# A minibinder on the strand and loops of RNase H

The binder covers a patch of RNase H from Lactobacillales where exposed strands meet several loops. The patch offers a tryptophan, a proline and a leucine for packing, with serines and an arginine nearby for polar partners. The first and third helices of the 74-residue binder lie against it.

Target sequence: MIRLYVDASTKGNPGPCGVGIVILKDQEQLQISQPLVHNYTNHEAEFIALITGLNILLEHHWENEWVSIHSDSKIVVQSIEKQYTKKPEFQKLLKGALQQLQKFPLHSLTWIPEKQNQGADHLARQALQKRLKE

Starting binder: SLLRRLYSKLATAARRYRKAEKAYDEYGDRETRRVFDRAARNLKAAYDVLIANMTNEEERAEVQRTFPRRFPRV

Computed backbone of the complex, before any changes:
Amino acid sequence: MIRLYVDASTKGNPGPCGVGIVILKDQEQLQISQPLVHNYTNHEAEFIALITGLNILLEHHWENEWVSIHSDSKIVVQSIEKQYTKKPEFQKLLKGALQQLQKFPLHSLTWIPEKQNQGADHLARQALQKRLKE
Amino acid sequence: SLLRRLYSKLATAARRYRKAEKAYDEYGDRETRRVFDRAARNLKAAYDVLIANMTNEEERAEVQRTFPRRFPRV
């Protein structure tokens, strides 16, 4: 089982963003702190964080593992569970996330409180600070 | 490890099931129904073997909760 934790950090809404990703596999851990080039809203950045995490798993060829996905964004989790959002600004990102999730036949998605996502949050804030200093 | 191999077998069965499900939903004939029914049985069998070999209670509960939502026709 692979555990994926995703988070994003923004300055303003919309504004500069960073994404944070933690991947736990066996006894190993991958930590990713990635500044984003463009400005996004905080909800858009949360979708991008998920897509980025899934793409990293695909780069490692781990799509046949059971992937347990964790996000503290209710909008991301609810939109994916329903395969629908009425918000036009999220429709393209939701479609992109669903297209990537189809590549993982064995996945679960769980909402978690922010206090349980501190590792990904720290990496996202780190990435935001890098973005702000560029 | 045994568990990694069982996850891989389950993933293979799940991919074959999705292909068979799509074909049956598109064409709806006797042959696509027969392939779909066999793929569903094979997927259930792979799931049952995985569950029987899982020792981590929290991981097993997650799989047991998720599988019927992901594969409601199985």
């Amino acid at each position: 089982m692979i555990r994926l934790y995703v988070d994003a950090s923004t300055k303003g809404n919309p504004g500069p963003c960073g994404v944070g990703i933690v991947i736990l596999k066996d006894q190993e851990q991958l930590q990713i702190s990635q500044p984003l080039v463009h400005n996004y809203t905080n909800h858009e950045a949360e979708f991008i964080a998920l897509i980025t995490g899934l793409n990293i798993l695909l780069e490692h060829h781990w799509e046949n593992e059971w992937v347990s996905i964790h996000s503290d964004s209710k909008i991301v989790v609810q939109s994916i569970e329903k395969q629908y959002t009425k918000k036009p600004e999220f429709q393209k990102l939701l479609k992109g996330a669903l297209q990537q999730l189809q590549k993982f036949p064995l996945h679960s998605l769980t909402w978690i409180p922010e206090k349980q996502n501190q590792g990904a949050d720290h990496l996202a804030r780190q990435a935001l600070q890098k973005r702000l200093k560029e | 490890s045994l568990l990694r191999r069982l996850y891989s077998k389950l993933a293979t069965a799940a991919r074959r099931y999705r292909k068979a499900e799509k074909a049956y939903d598109e064409y709806g004939d006797r042959e696509t129904r027969r392939v779909f029914d066999r793929a569903a049985r094979n997927l259930k069998a792979a799931y049952d073997v995985l569950i029987a070999n899982m020792t981590n209670e929290e991981e097993r509960a997650e799989v047991q909760r998720t599988f019927p939502r992901r594969f409601p026709r199985v």

Every structure and outcome here is a model's prediction, and none comes from an experiment. Each mutant is built from, and compared with, the best design so far, called the reference. Residues belong to the binder unless marked as the target's.

## The third helix and the target's strands

Q: What do V63→F and T66→E do?

A: The mutant ranks far lower. Both new side chains still rest on target W66, but position 66 leaves target S108, and E62 loses its hydrogen bond to that serine. Extra bulk or charge beside the tryptophan may disturb the fit.

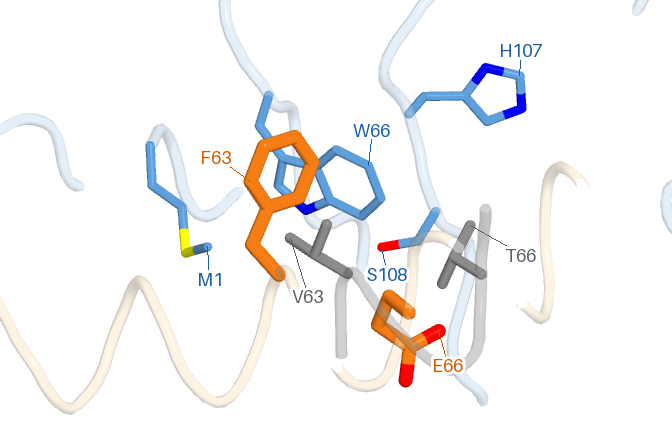
T66→E and V63→F near target W66 and S108, with old side chains gray, new ones orange and target residues blue. These views use one predicted model apiece and draw its polar contacts as dashes; the discussion ignores those that don't recur across predictions.

Q: How about Y7→H, S8→T and R70→Y?

A: They underperform badly in silico. H7 only grazes target W66, where tyrosine sat firmly, and Y70 gives up arginine's hydrogen bonds to target H107, leaning on target S108 instead. Either loss could matter, while position 8 stays marginal.

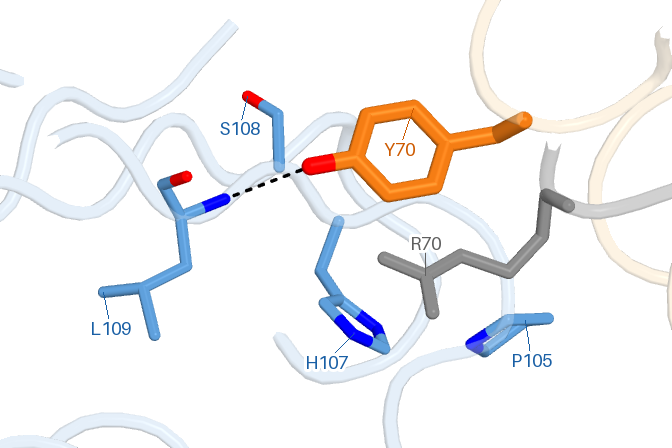
R70→Y beside target H107 and S108.

Q: What follows from E59→K, E62→S and F71→N?

A: By the model, binding becomes far less likely. No reliable placement emerges, so the new contacts are unknown. Both glutamates formed salt bridges with target R3, and removing them while adding a lysine plausibly turns attraction into repulsion.

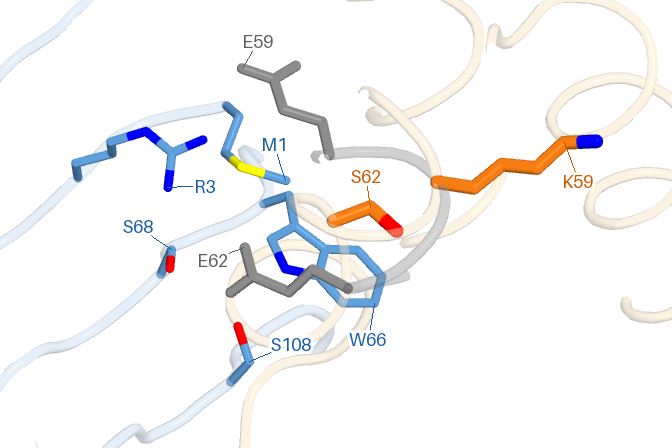
E62→S and E59→K, laid onto the reference's pose, near target M1, R3 and S68.

## The first helix and the target's loops

Q: How do Y7→M and R15→W fare?

A: The pair ranks lower. M7 still lies against target W66, and W15 keeps a hydrogen bond to target N64. Arginine's bond to the backbone of target K103 gives way to packing, which may be a poor trade.

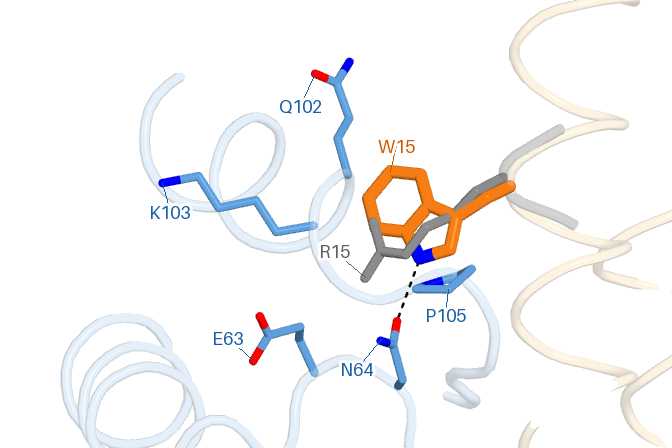
R15→W among target N64, K103 and P105.

Q: And R15→L with E59→A and T66→I?

A: This mutant underperforms in silico. I66 keeps threonine's packing partners, but L15 cannot hydrogen-bond to target N64 or K103, and A59 cannot pair with target R3. Those losses seem to outweigh a new salt bridge from R4 to target E65.

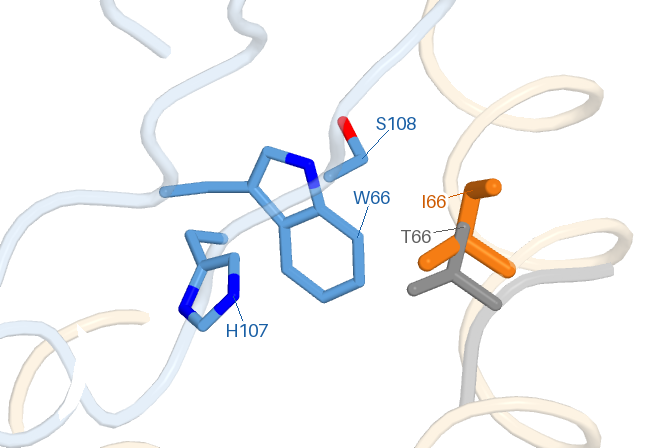
T66→I next to target W66 and S108.

## Around the target's N-terminus

Q: What happens with E59→V and R65→H?

A: The ranking falls steeply, and the model cannot place the binder with confidence. R65 only brushed target T110, whereas E59 lay against target M1 and paired with target R3, making the lost acid the likelier cause.

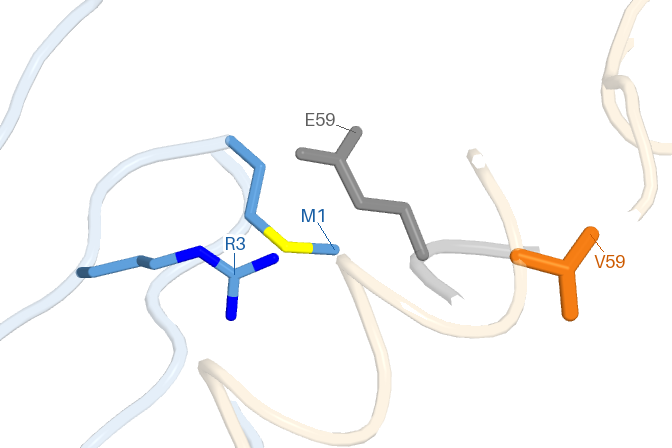
E59→V, laid onto the reference's pose, beside target M1 and R3.

Q: What about E62→D and R65→S?

A: The model finds this mutant less likely to bind. D62 retains the hydrogen bond to target S68 but loses target M1, R3 and S108, and S65 makes no lasting contact. Aspartate has the same charge as glutamate, so its shorter reach may be the problem.

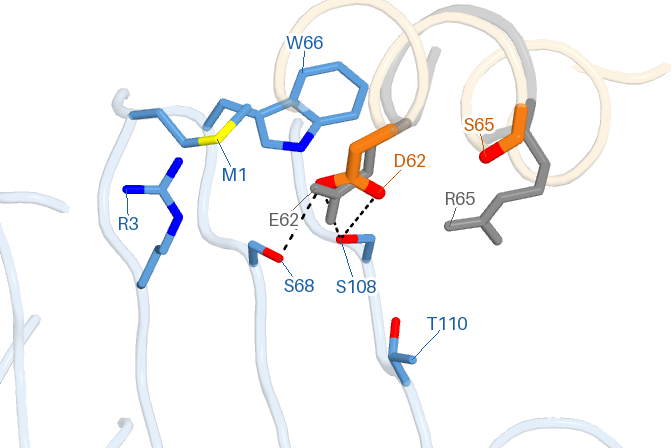
E62→D and R65→S near target R3, S68 and T110.

## The tryptophan and proline patch

Q: What comes of R4→K and T66→V?

A: The mutant outperforms the reference in silico and replaces it, so both swaps carry forward. K4 keeps the salt bridge to target D26, V66 keeps threonine's packing on target W66 and S108, and E62 gains a hydrogen bond to that tryptophan. Valine's similar shape and less polar surface may suit the ring, though neither swap is tested alone.

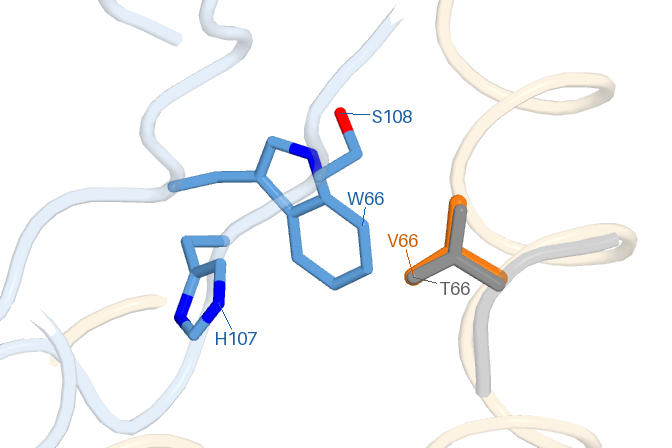
T66→V against target W66 and S108.

Q: Where do R15→F and F71→M lead?

A: To a much lower rank. Phenylalanine cannot supply arginine's hydrogen bonds to target N64 and the target K103 backbone, and it scarcely reaches target P105. Position 71 only skims that proline before and after, which points to position 15.

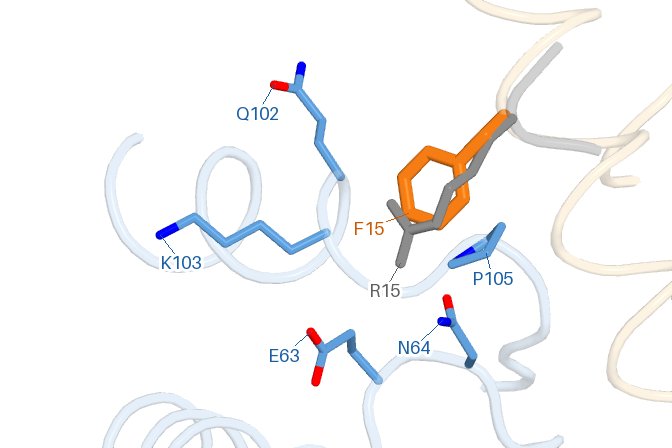
R15→F near target N64, K103 and P105.

Q: What is the effect of S8→Y, A11→F and R70→E?

A: They are predicted to destabilize the complex greatly, leaving no trustworthy arrangement to inspect. A11 nestled against target N64 and L106, where a ring may not fit. Reversing the charge of R70, which hydrogen-bonded to target H107, could also contribute.

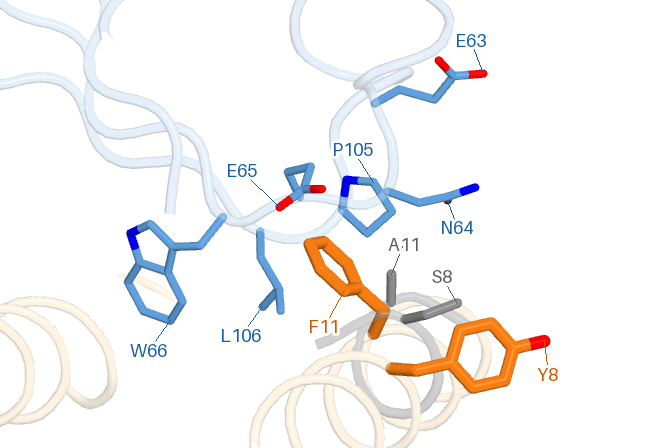
A11→F and S8→Y near target N64 and L106.

Q: How does the binder take R18→M, E59→D and V66→H?

A: It ranks higher, and this mutant becomes the reference. M18 settles on target P105, where arginine had no stable contact. D59 forms a salt bridge to target R3 as E62 loses its own, while H66 keeps valine's partners, target W66 and S108. Y7 and F67 gain packing on target M1 and W66, respectively. The broader nonpolar contact may offset lost hydrogen bonds from R15 and E62, but no single swap can be credited.

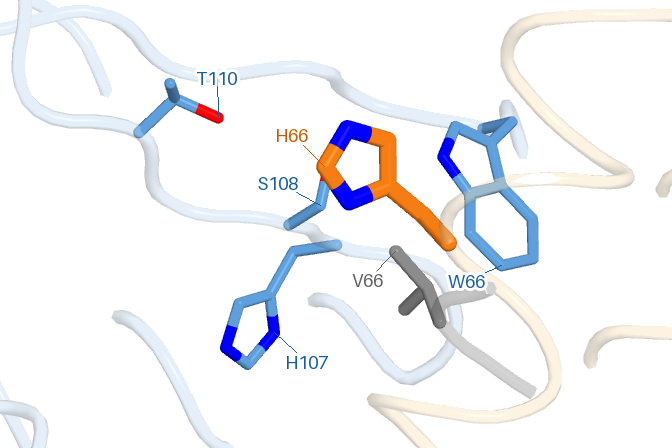
V66→H beside target W66 and S108.

## The strand face and its edges

Q: What do E62→W and H66→Q bring?

A: A large drop in rank. W62 spreads over target M1, W66, S68 and S108, and Q66 adds a hydrogen bond to target S108. The wider contact apparently fails to make up for glutamate's bond to target S68 and Y7's packing on target M1, both now gone.

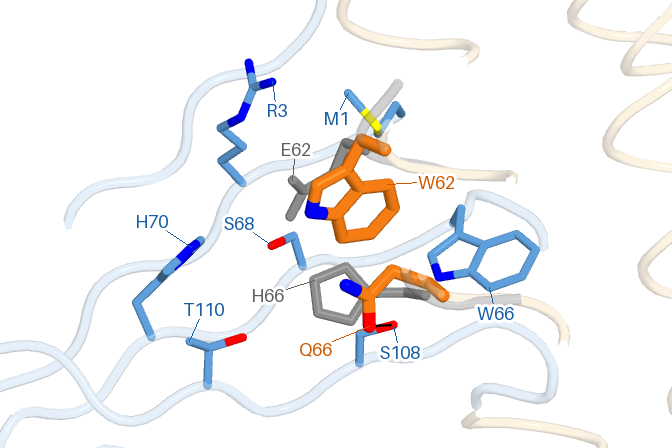
E62→W and H66→Q near target W66, S68 and S108.

Q: How do S8→G, A14→R and F67→H compare?

A: The mutant is much less likely to bind, by the model. R14 reaches target P105, but H67 loses phenylalanine's hold on target W66, and R70 loses its bond to the target P105 backbone and its packing on target H107. Glycine may also loosen the first helix.

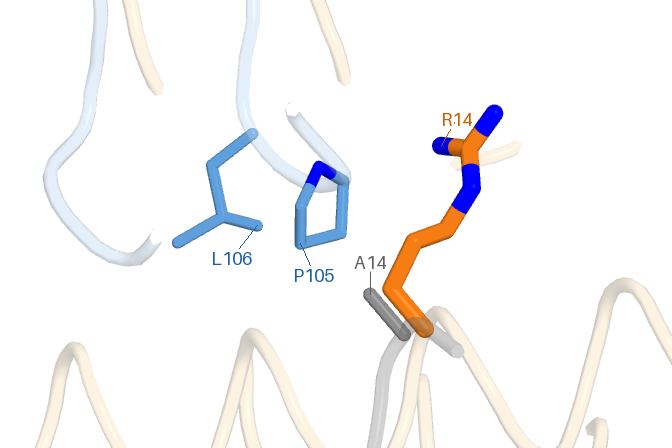
A14→R beside target P105 and L106.

Q: What about L10→F with E58→R?

A: The ranking is essentially unchanged, and the reference stays. F10 adds target W66 to leucine's contact with target L106, while R58 brings a positive charge close to target R3. Better packing and repulsion may cancel, or both may matter little.

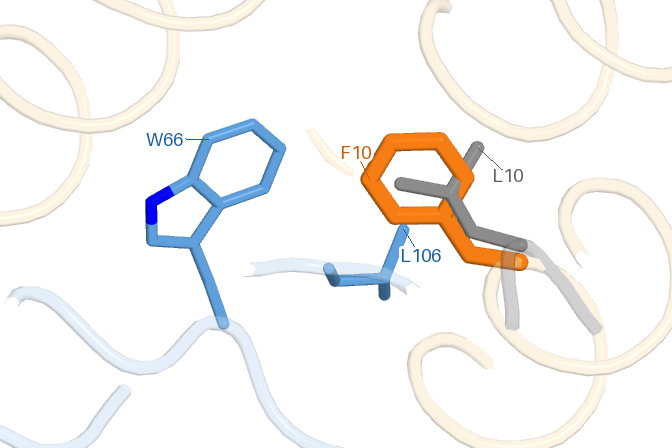
L10→F near target W66 and L106.

Q: What happens under E58→Q, E62→R and F67→A?

A: This mutant severely underperforms in silico, with no dependable binding geometry. The swaps remove two acids and add an arginine near target R3, and alanine lacks the ring that rested on target W66. Charge and packing probably both suffer.

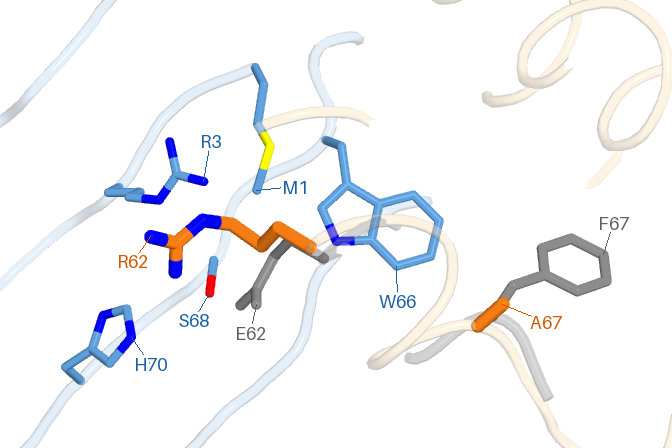
E62→R and F67→A, laid onto the reference's pose, near target R3, W66 and S68.

Q: And E62→V with R70→H?

A: The design ranks far below the reference. H70 preserves arginine's contacts with target P105 and H107, but V62 keeps only target M1, and F71 slips off target L106. The missing hydrogen bond to target S68 is a plausible cause.

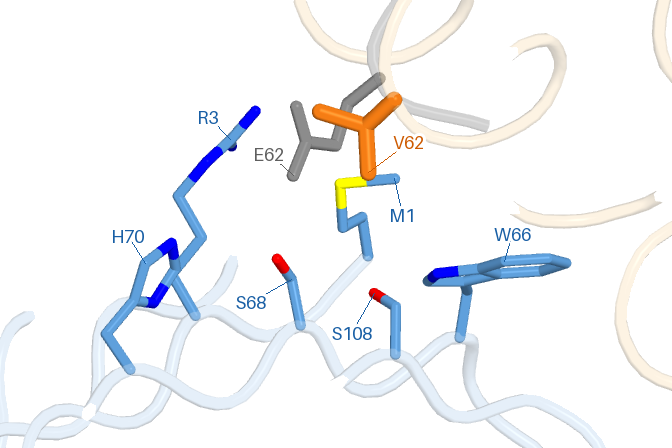
E62→V near target M1 and S68.

## The whole interface

The best design is the R18→M, E59→D, V66→H mutant, which also inherits R4→K. It ranks far above the start, and its predicted interface is confident.

Final binder: SLLKRLYSKLATAARRYMKAEKAYDEYGDRETRRVFDRAARNLKAAYDVLIANMTNEEDRAEVQRHFPRRFPRV

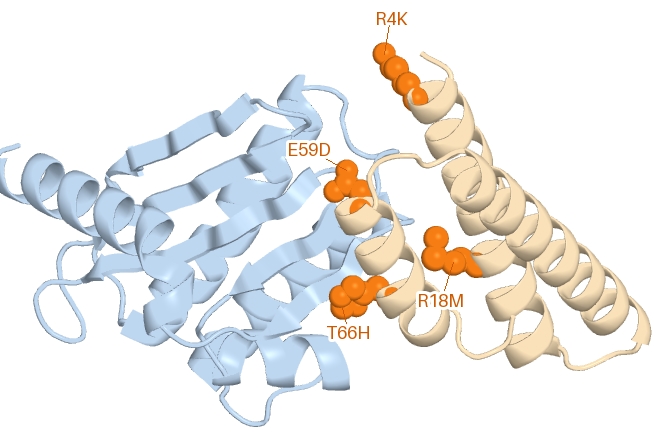
The final complex, with the target pale blue, the binder pale orange and side chains that differ from the start as orange spheres.

The predictions favor close packing around target W66, supplied by Y7, V63, F67 and a valine or histidine at 66. L10, a small A11 and F71 cover target L106, and M18 covers target P105.

They also favor specific polar partners: an acid at 59 for target R3, glutamate at 62 for target S68, and arginines at 15 and 70 for target N64 and the target P105–H107 stretch. Every mutant that replaces E62, R15 or R70 ranks lower, though always with other swaps present.

The changes to avoid, by the model, are a positive or nonpolar residue at 59 or 62, bulk at 11, loss of the aromatic packing at 7 or 67, and trading the hydrogen bonds at 15 or 62 for hydrophobic surface.